Designing a minibinder against a bacterial PIN domain-containing protein

The target is a bacterial PIN domain-containing protein: MDIILDTSVFVAALLSPKGASRAVLRGCLQRHYYPIMGAALFAEYESLLGREELFEKCPVLPQERKALLEALMGVSRWTNIYFGWRPNLKDEGDNHIIELALAGGASMIVTHNIKDFAAPELQFPHLQIVTPAELLRRNASWEH

The starting binder is: DEAEAALKAFLRRLVDAFGLDLDDFLEALRQFRRRGSRLRRAFRGDSPDGRRFFRALRRYLRSR

Computed backbone of the complex, before any changes:
């Protein structure tokens, strides 16, 4: 299953030892899910790790967070985006995620911020936007 | 080698906490480092994505 792992899920997975976000990140690192990566999303991940306020009380140390990101990048399938088009999304910060999903052929975008992708002009019926918990439920159903 | 053994000792707490296999985790790290070199060459062009990637990767490498 090819997915886009939003940065919100990575942060949640680091902050909480239990829960669906940690399970999804573990699943990516175990090659149960196949995360798709691109330059813009990587830059967002890199920028995120520099924002220490996001990781207050985080049980994962800074150097460990970097190692987790490196491992995630290592198991990810990297997709070059050569398109010169700009999708008509209200939040320009989310354009690169939709572009990556389409260019990489992702089945799902996994995020805690589903409302960021609820724009009326987003009509990609083969692309689903799900929470980590919803991904885990769907994957269990599809094993049959 | 001694560098890999030191890295394994450093990462043991992390991989145990995440329920991961240490050797698989190390292979993922090696894949990123190998891919990073290729990606720098692939993204070096004049595209906005290439410039963002190169800038982010350079900053990341300086912080290590």
């Amino acid at each position: 299953m090819d997915i886009i792992l939003d940065t919100s899920v990575f942060v949640a997975a680091l902050l909480s030892p239990k829960g669906a976000s940690r399970a999804v990140l573990r699943g990516c690192l175990q090659r149960h899910y196949y995360p798709i990566m691109g330059a813009a999303l990587f830059a967002e991940y890199e920028s995120l790790l520099g924002r220490e306020e996001l990781f207050e009380k985080c049980p994962v140390l800074p150097q460990e967070r970097k190692a987790l990101l490196e491992a995630l990048m290592g198991v990810s399938r990297w997709t070059n985006i050569y398109f010169g088009w700009r999708p008509n999304l209200k939040d320009e910060g989310d354009n690169h995620i939709i572009e990556l999903a389409l260019a990489g052929g992702a089945s799902m975008i996994v995020t805690h911020n589903i409302k960021d992708f609820a724009a009326p002009e987003l009509q990609f019926p083969h692309l689903q936007i799900v929470t980590p918990a919803e991904l885990l439920r769907r994957n269990a159903s599809w094993e049959h | 080698d001694e560098a890999e053994a030191a890295l394994k000792a450093f990462l043991r707490r992390l991989v145990d906490a995440f329920g991961l296999d240490l050797d698989d985790f190390l292979e993922a790290l090696r894949q990123f480092r190998r891919r990073g070199s290729r990606l720098r060459r692939a993204f070096r062009g004049d595209s906005p994505d290439g410039r963002r990637f190169f800038r982010a990767l350079r900053r990341y490498l300086r912080s290590r």

All structures and outcomes here are computed, and none has been confirmed by experiment.

How does making the binder substitutions F25Q+L39F+F43M+D49N affect affinity? Prediction: Affinity falls sharply. In the starting design, the first template, binder Phe25 rests on target Ala67, Leu68 and Ala71. Polar glutamine probably suits that nonpolar patch poorly, but the variant cannot be placed reliably.

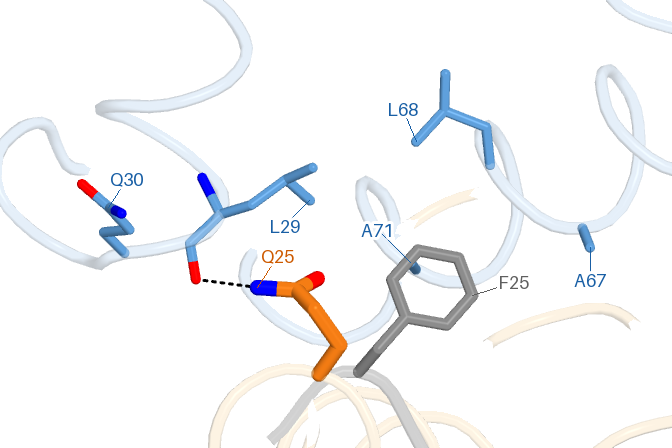
F25Q near target Ala67, Leu68 and Ala71, with the old side chain gray, the new one orange and target residues blue. Throughout, dashed lines are the polar contacts of just the one model drawn; some don't hold up in repeat predictions, and the text doesn't count them.

Does L14M+A28E+R59Y+R64S bring stronger binding than the template's? Prediction: No, binding weakens greatly. No dependable complex emerges. Binder Arg59 and Arg64 can no longer supply salt bridges to target Glu46 and Glu70, and A28E puts a charge where alanine meets target Ala71; either loss of fit could matter.

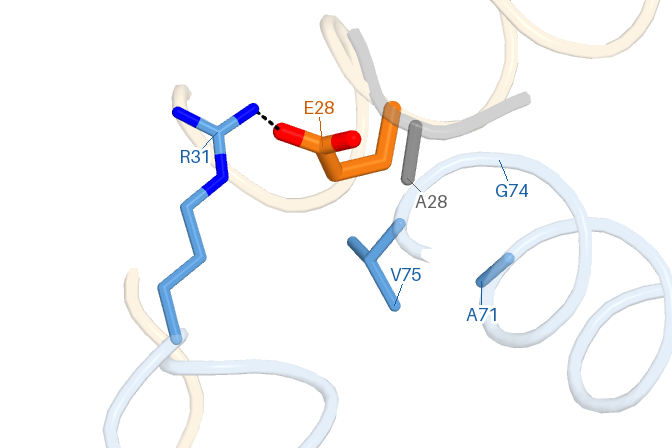
A28E beside target Ala71, Gly74 and Val75.

Would F10M+F18L+F25Y+L29R make the binder better? Prediction: Probably not; it looks far worse. Its position becomes uncertain. Every replaced side chain touches the target in the template, including binder Phe18 on target Arg22, Val60 and Leu68, so disrupted packing is plausible.

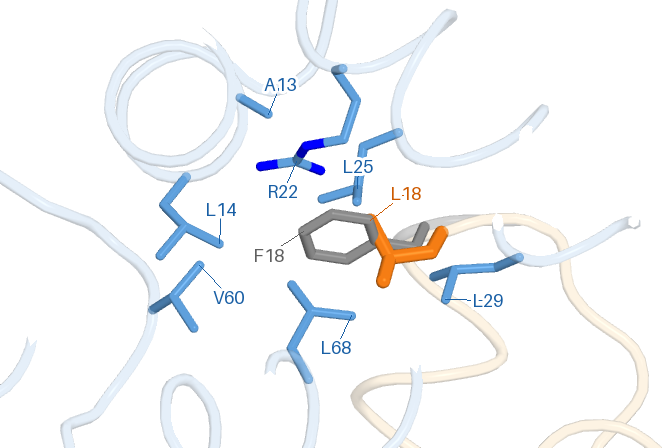
F18L among target Arg22, Val60 and Leu68.

Is binding stronger or weaker with F18M+L29D+R33K+R35E? Prediction: Much weaker. The new contacts are unresolved. Aspartate replacing binder Leu29 may repel target Glu70, and glutamate cannot donate binder Arg35's hydrogen bonds to the backbone of target Met73, Gly74 and Ser76.

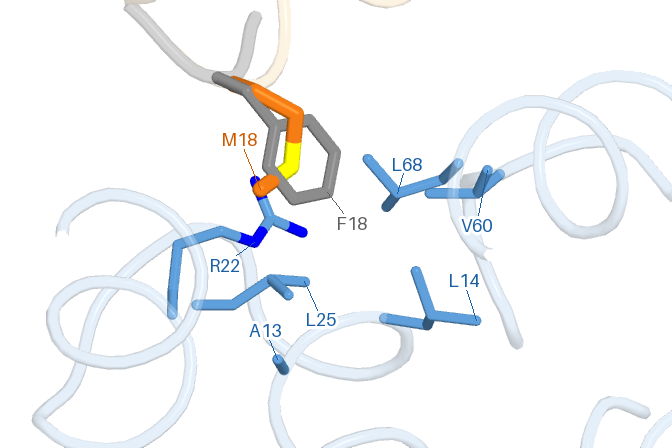
F18M among target Arg22, Val60 and Leu68.

Is F10M+F32Y+R35K+S63P expected to bind more strongly? Prediction: No, it appears comparable. Binder Tyr32 keeps phenylalanine's packing on target Phe42, Glu70 and Met73, while binder Lys35 still bonds to the backbone of target Gly74 and Ser76. These conservative substitutions seem to preserve enough, although S63P removes a hydrogen bond to target Lys66. The template stays.

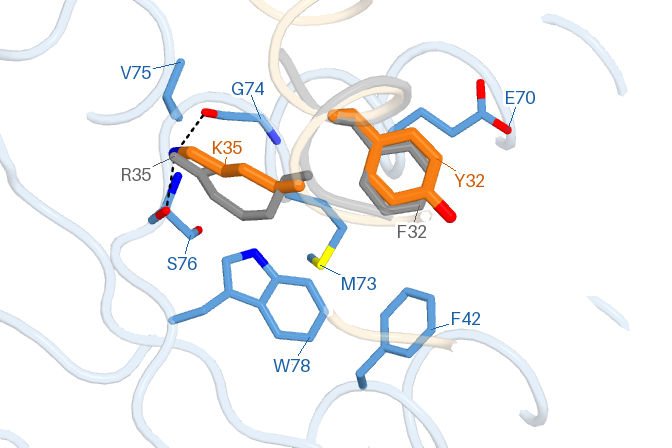
F32Y+R35K near target Phe42, Met73, Gly74 and Ser76.

What does L14I+F32A+D49E+S63E do to affinity? Prediction: There is no discernible effect. The binder shifts, its Ile14 keeping target Glu64 but losing Leu68, and its Ala32 keeping target Glu70 and Met73 but losing Phe42. A ring at binder position 32 appears dispensable.

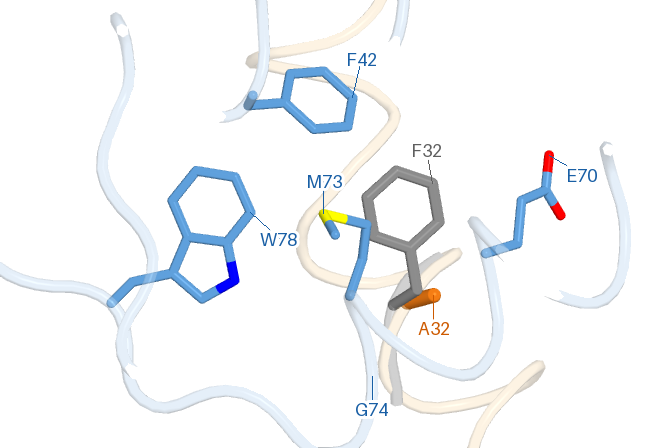
F32A beside target Phe42, Glu70 and Met73.

Does F18Q+L29Q+F43I+R64N strengthen binding? Prediction: No, binding weakens severely. Glutamines replace binder Phe18 and Leu29, which lie against target Leu68 and Ala71, respectively. Lost hydrophobic contact is a likely cause, though no trustworthy arrangement shows it.

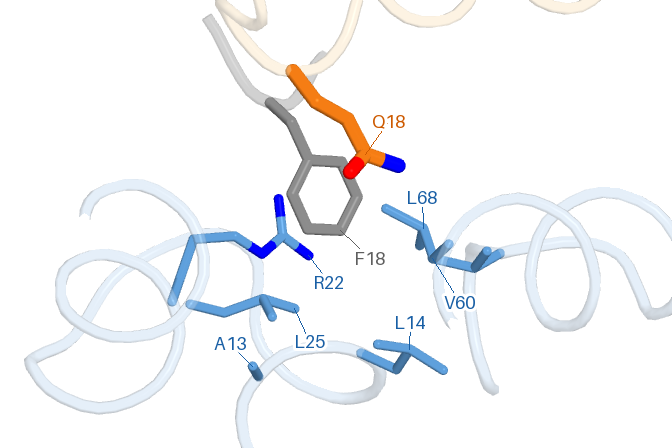
F18Q overlaid on the template's pose, near target Arg22, Val60 and Leu68.

Would A17M+F18Y+R52F+R59H improve the binder? Prediction: Probably not; it looks worse. Binder Tyr18 retains the ring's packing and adds a hydrogen bond to target Ala13's backbone, while binder Met17's backbone bonds to target Arg22. However, R59H removes the salt bridge to target Glu46, and binder Phe43, Phe53 and Ala56 lose some packing. These losses may outweigh the gains.

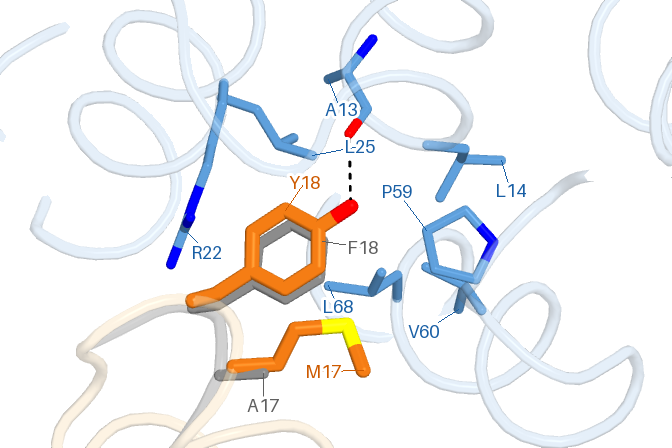
F18Y+A17M near target Ala13, Arg22 and Val60.

Does L14R+F32H+F43L+R64K give stronger or weaker binding? Prediction: Far weaker. The variant has no convincing placement. Binder Leu14 sits against target Glu64 and Leu68, where a long, charged arginine may be hard to accommodate despite the nearby acid.

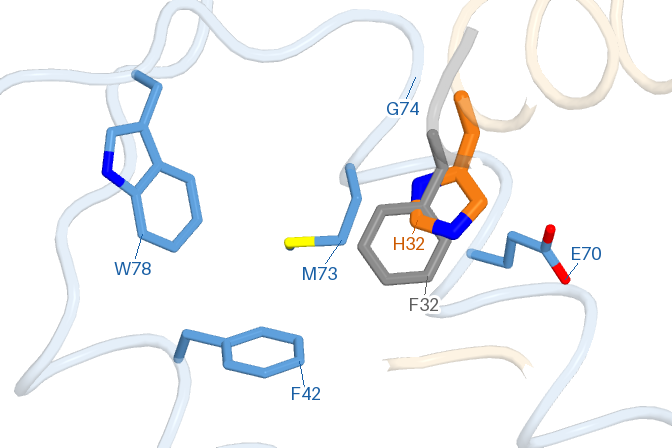
F32H beside target Phe42, Glu70 and Met73.

Is A17R+F18P+L29I+L39F predicted to bind more tightly? Prediction: No, it appears to bind far more weakly. Proline removes binder Phe18's aromatic ring and may distort the first helix, whose backbone bonds to target Arg26. The resulting contacts are too uncertain to confirm this.

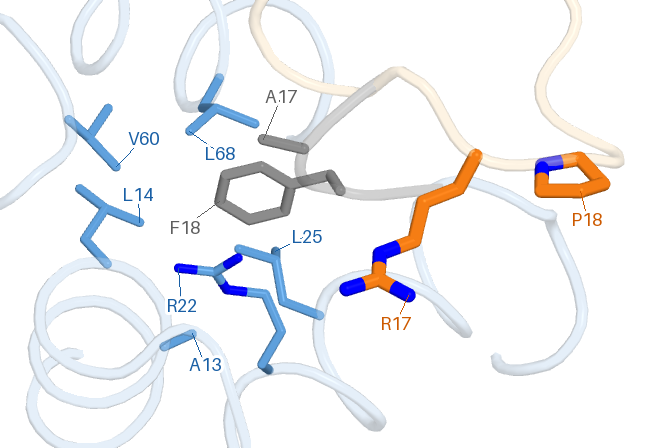
F18P+A17R overlaid on the template's pose, near target Arg22, Val60 and Leu68.

How does affinity respond to R13W+L14R+F18D+R35Y? Prediction: It drops steeply. No clear binding mode remains. Binder Arg13's salt bridge to target Glu64 is removed, and charges replace binder Leu14 and Phe18, probably a poor match for target Leu68.

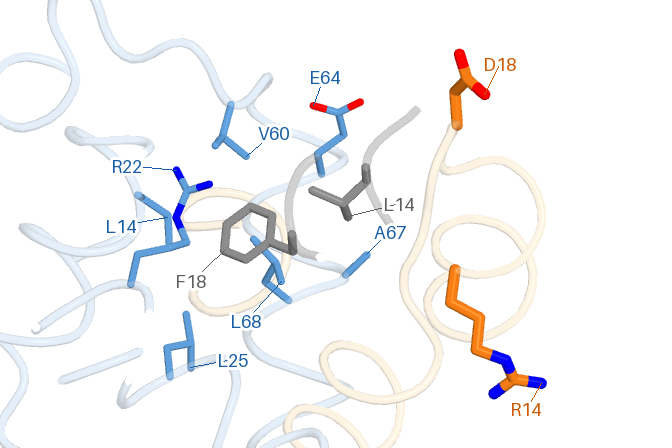
F18D+L14R overlaid on the template's pose, near target Val60, Glu64 and Leu68.

Does L14I+D24L+R40L+S63R bring stronger binding than the template's? Prediction: Yes, stronger binding results. Binder Leu24 packs against target Gln30, where aspartate makes no lasting contact, and binder Ile14 retains target Glu64 and Leu68. The binder shifts, bringing its Phe10 onto target Ala67 and its Arg13 onto target Leu61, while its Phe32 leaves target Phe42. The new packing may explain the gain, but no substitution is tested alone. This variant becomes the template.

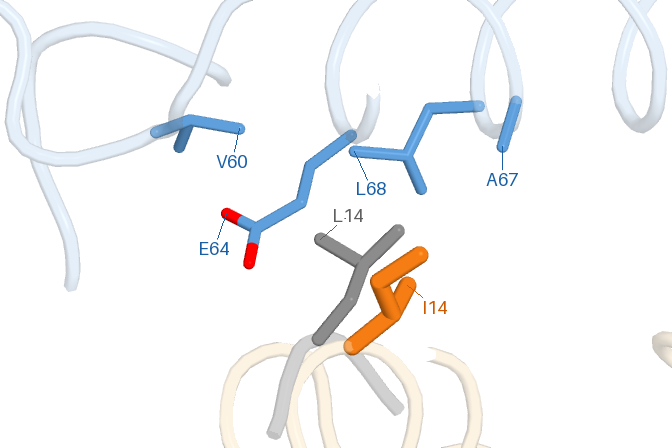
L14I beside target Glu64, Ala67 and Leu68.

Would F18R+F32Y+R52Y+R63E make a better binder? Prediction: Probably not; it looks much worse. In the new template, binder Phe18 nestles among target Leu14, Arg22, Leu25, Val60 and Leu68. Arginine probably suits this largely nonpolar pocket and its positive edge poorly, though the variant's placement is unclear.

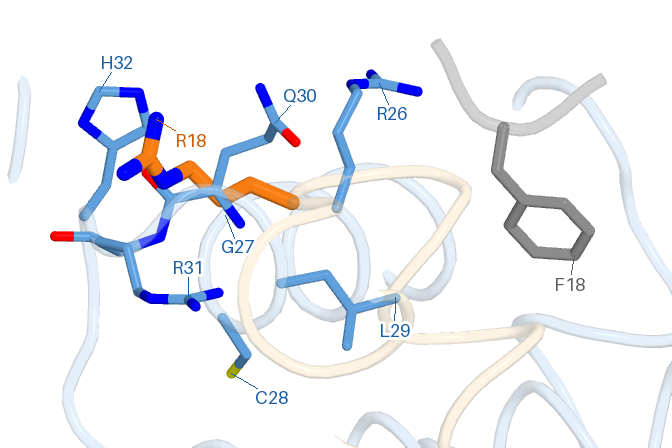
F18R overlaid on the template's pose, with target Arg26, Leu29 and Gln30.

Which describes binding with F18K+E27K+L29V+F32I, stronger or weaker? Prediction: Much weaker. A charge again replaces binder Phe18, and L29V shortens a side chain touching target Glu70 and Ala71. Both could erode packing, but there is no reliable complex to inspect.

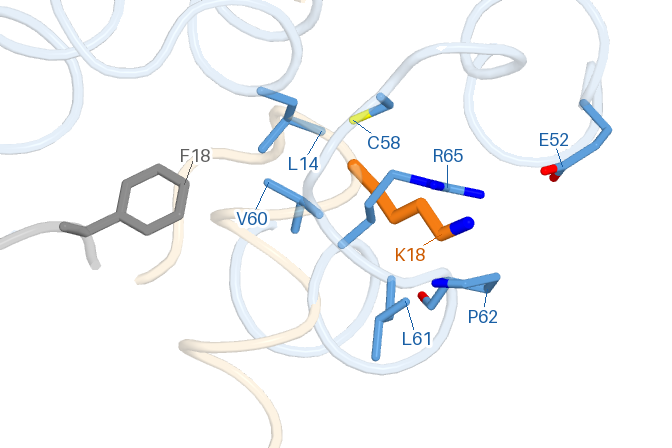
F18K overlaid on the template's pose, with target Leu14, Val60 and Leu61.

Is F32A+R33V+G50T+F53L expected to bind more strongly? Prediction: Yes, it appears to. Binder Ala32 still meets target Glu70 and Met73, while the other new residues only graze the target. The binder shifts: its Ser37 hydrogen bonds to target Glu70, and its Leu39 moves from target Trp78 to Leu69 and Glu70. The benefit may lie in this reseating of the loop. This variant becomes the template.

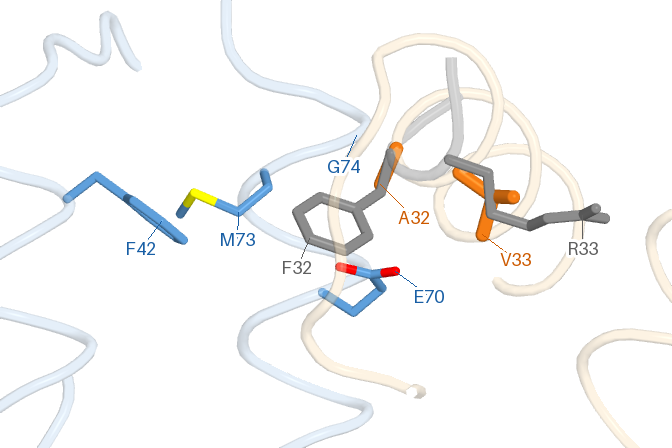
F32A+R33V near target Phe42, Glu70 and Met73.

What effect does K8A+L24A+T50V+F54K have on affinity? Prediction: Affinity decreases greatly. L24A gives up most contact with target Gln30 and Arg31, and F54K loses packing against target Gln63 and Lys66. Binder Asp46's salt bridge to target Lys66 also disappears. Any of these losses could contribute.

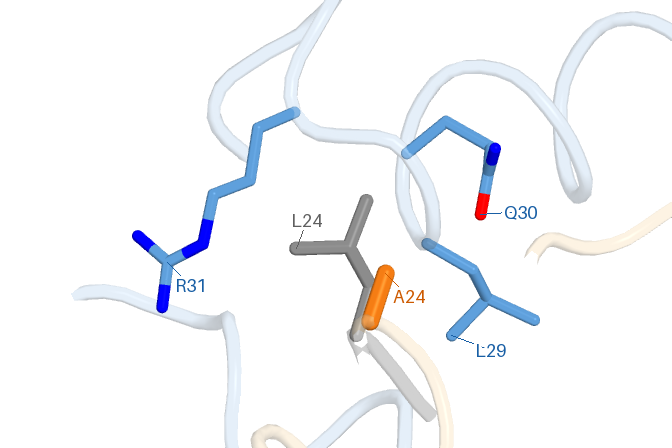
L24A beside target Leu29, Gln30 and Arg31.

Does L24A+Q31R+F43Q+D49E produce stronger binding? Prediction: No; binding roughly matches the template's. Binder Gln43 trades packing for a hydrogen bond to target Lys66, and binder Arg31 keeps target Gly74 despite approaching the target's own Arg31. L24A again sheds contacts but is tolerated here, suggesting that F54K matters more in the previous variant.

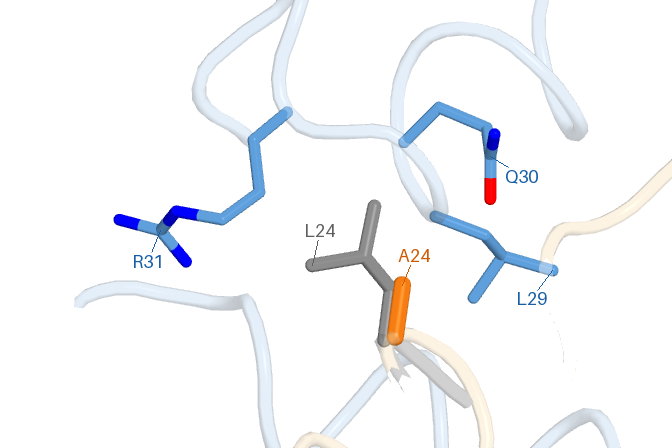
L24A with target Leu29, Gln30 and Arg31.

Would A17Q+E27Y+R35N+F54V improve the binder? Prediction: Probably not; it looks far worse. Binder Gln17 gains a hydrogen bond to target Glu64, but R35N loses the bonds to the target backbone, and F54V loses target Gln63 and Lys66. Asparagine and valine are probably too short to reach.

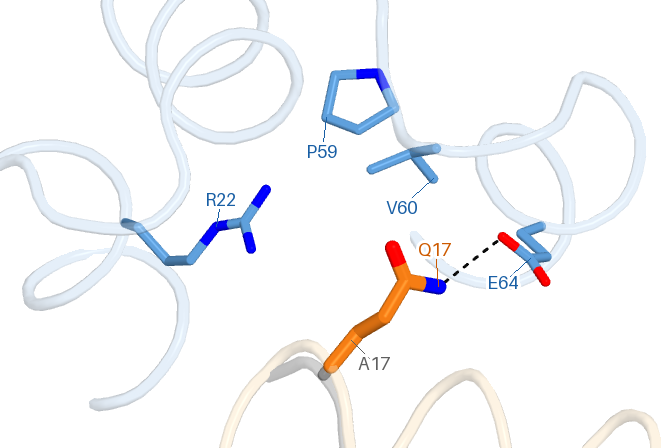
A17Q near target Arg22 and Glu64.

Is binding stronger or weaker with D1S+R38T+D46Q+R59A? Prediction: Neither; about equal. D46Q removes the salt bridge to target Lys66, which therefore seems to contribute little. The other positions make no lasting target contact before or after, and the template stays.

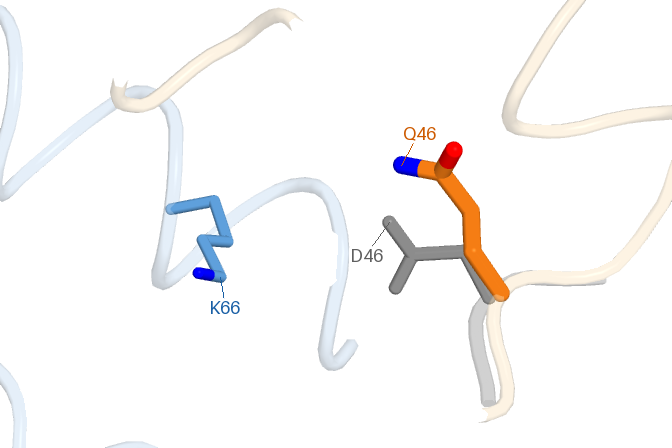
D46Q beside target Lys66.

The best design carries L14I+D24L+F32A+R33V+R40L+G50T+F53L+S63R and is predicted to bind far better than the start, with a confidently modelled interface: DEAEAALKAFLRRIVDAFGLDLDLFLEALRQAVRRGSRLLRAFRGDSPDTRRLFRALRRYLRRR

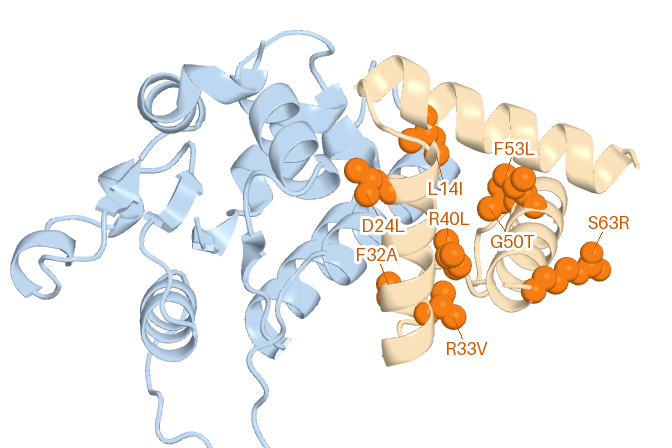
The final complex, with the target pale blue, the binder pale orange and side chains that differ from the start as orange spheres.

The predictions favor a hydrophobic binder face: Phe18 in the pocket around target Leu25, Val60 and Leu68, with binder Ile14 alongside, and binder Phe25, Ala28 and Leu29 covering target Ala71. Every variant replacing binder Phe18 fares worse, the tyrosine variant least so, although other substitutions always accompany the change.

Around that face, they favor a long hydrogen bond donor, arginine or lysine, at binder position 35, and binder Phe54 against target Gln63 and Lys66. The best design also pairs binder Arg13 with target Glu64 and sets binder Ser37 and Leu39 against target Glu70. Binder position 32 can be small, and positions 24, 43 and 46 appear tolerant. The predictions argue against charges at binder positions 14 and 18, polar residues facing target Ala71, and short side chains at binder positions 35 and 54.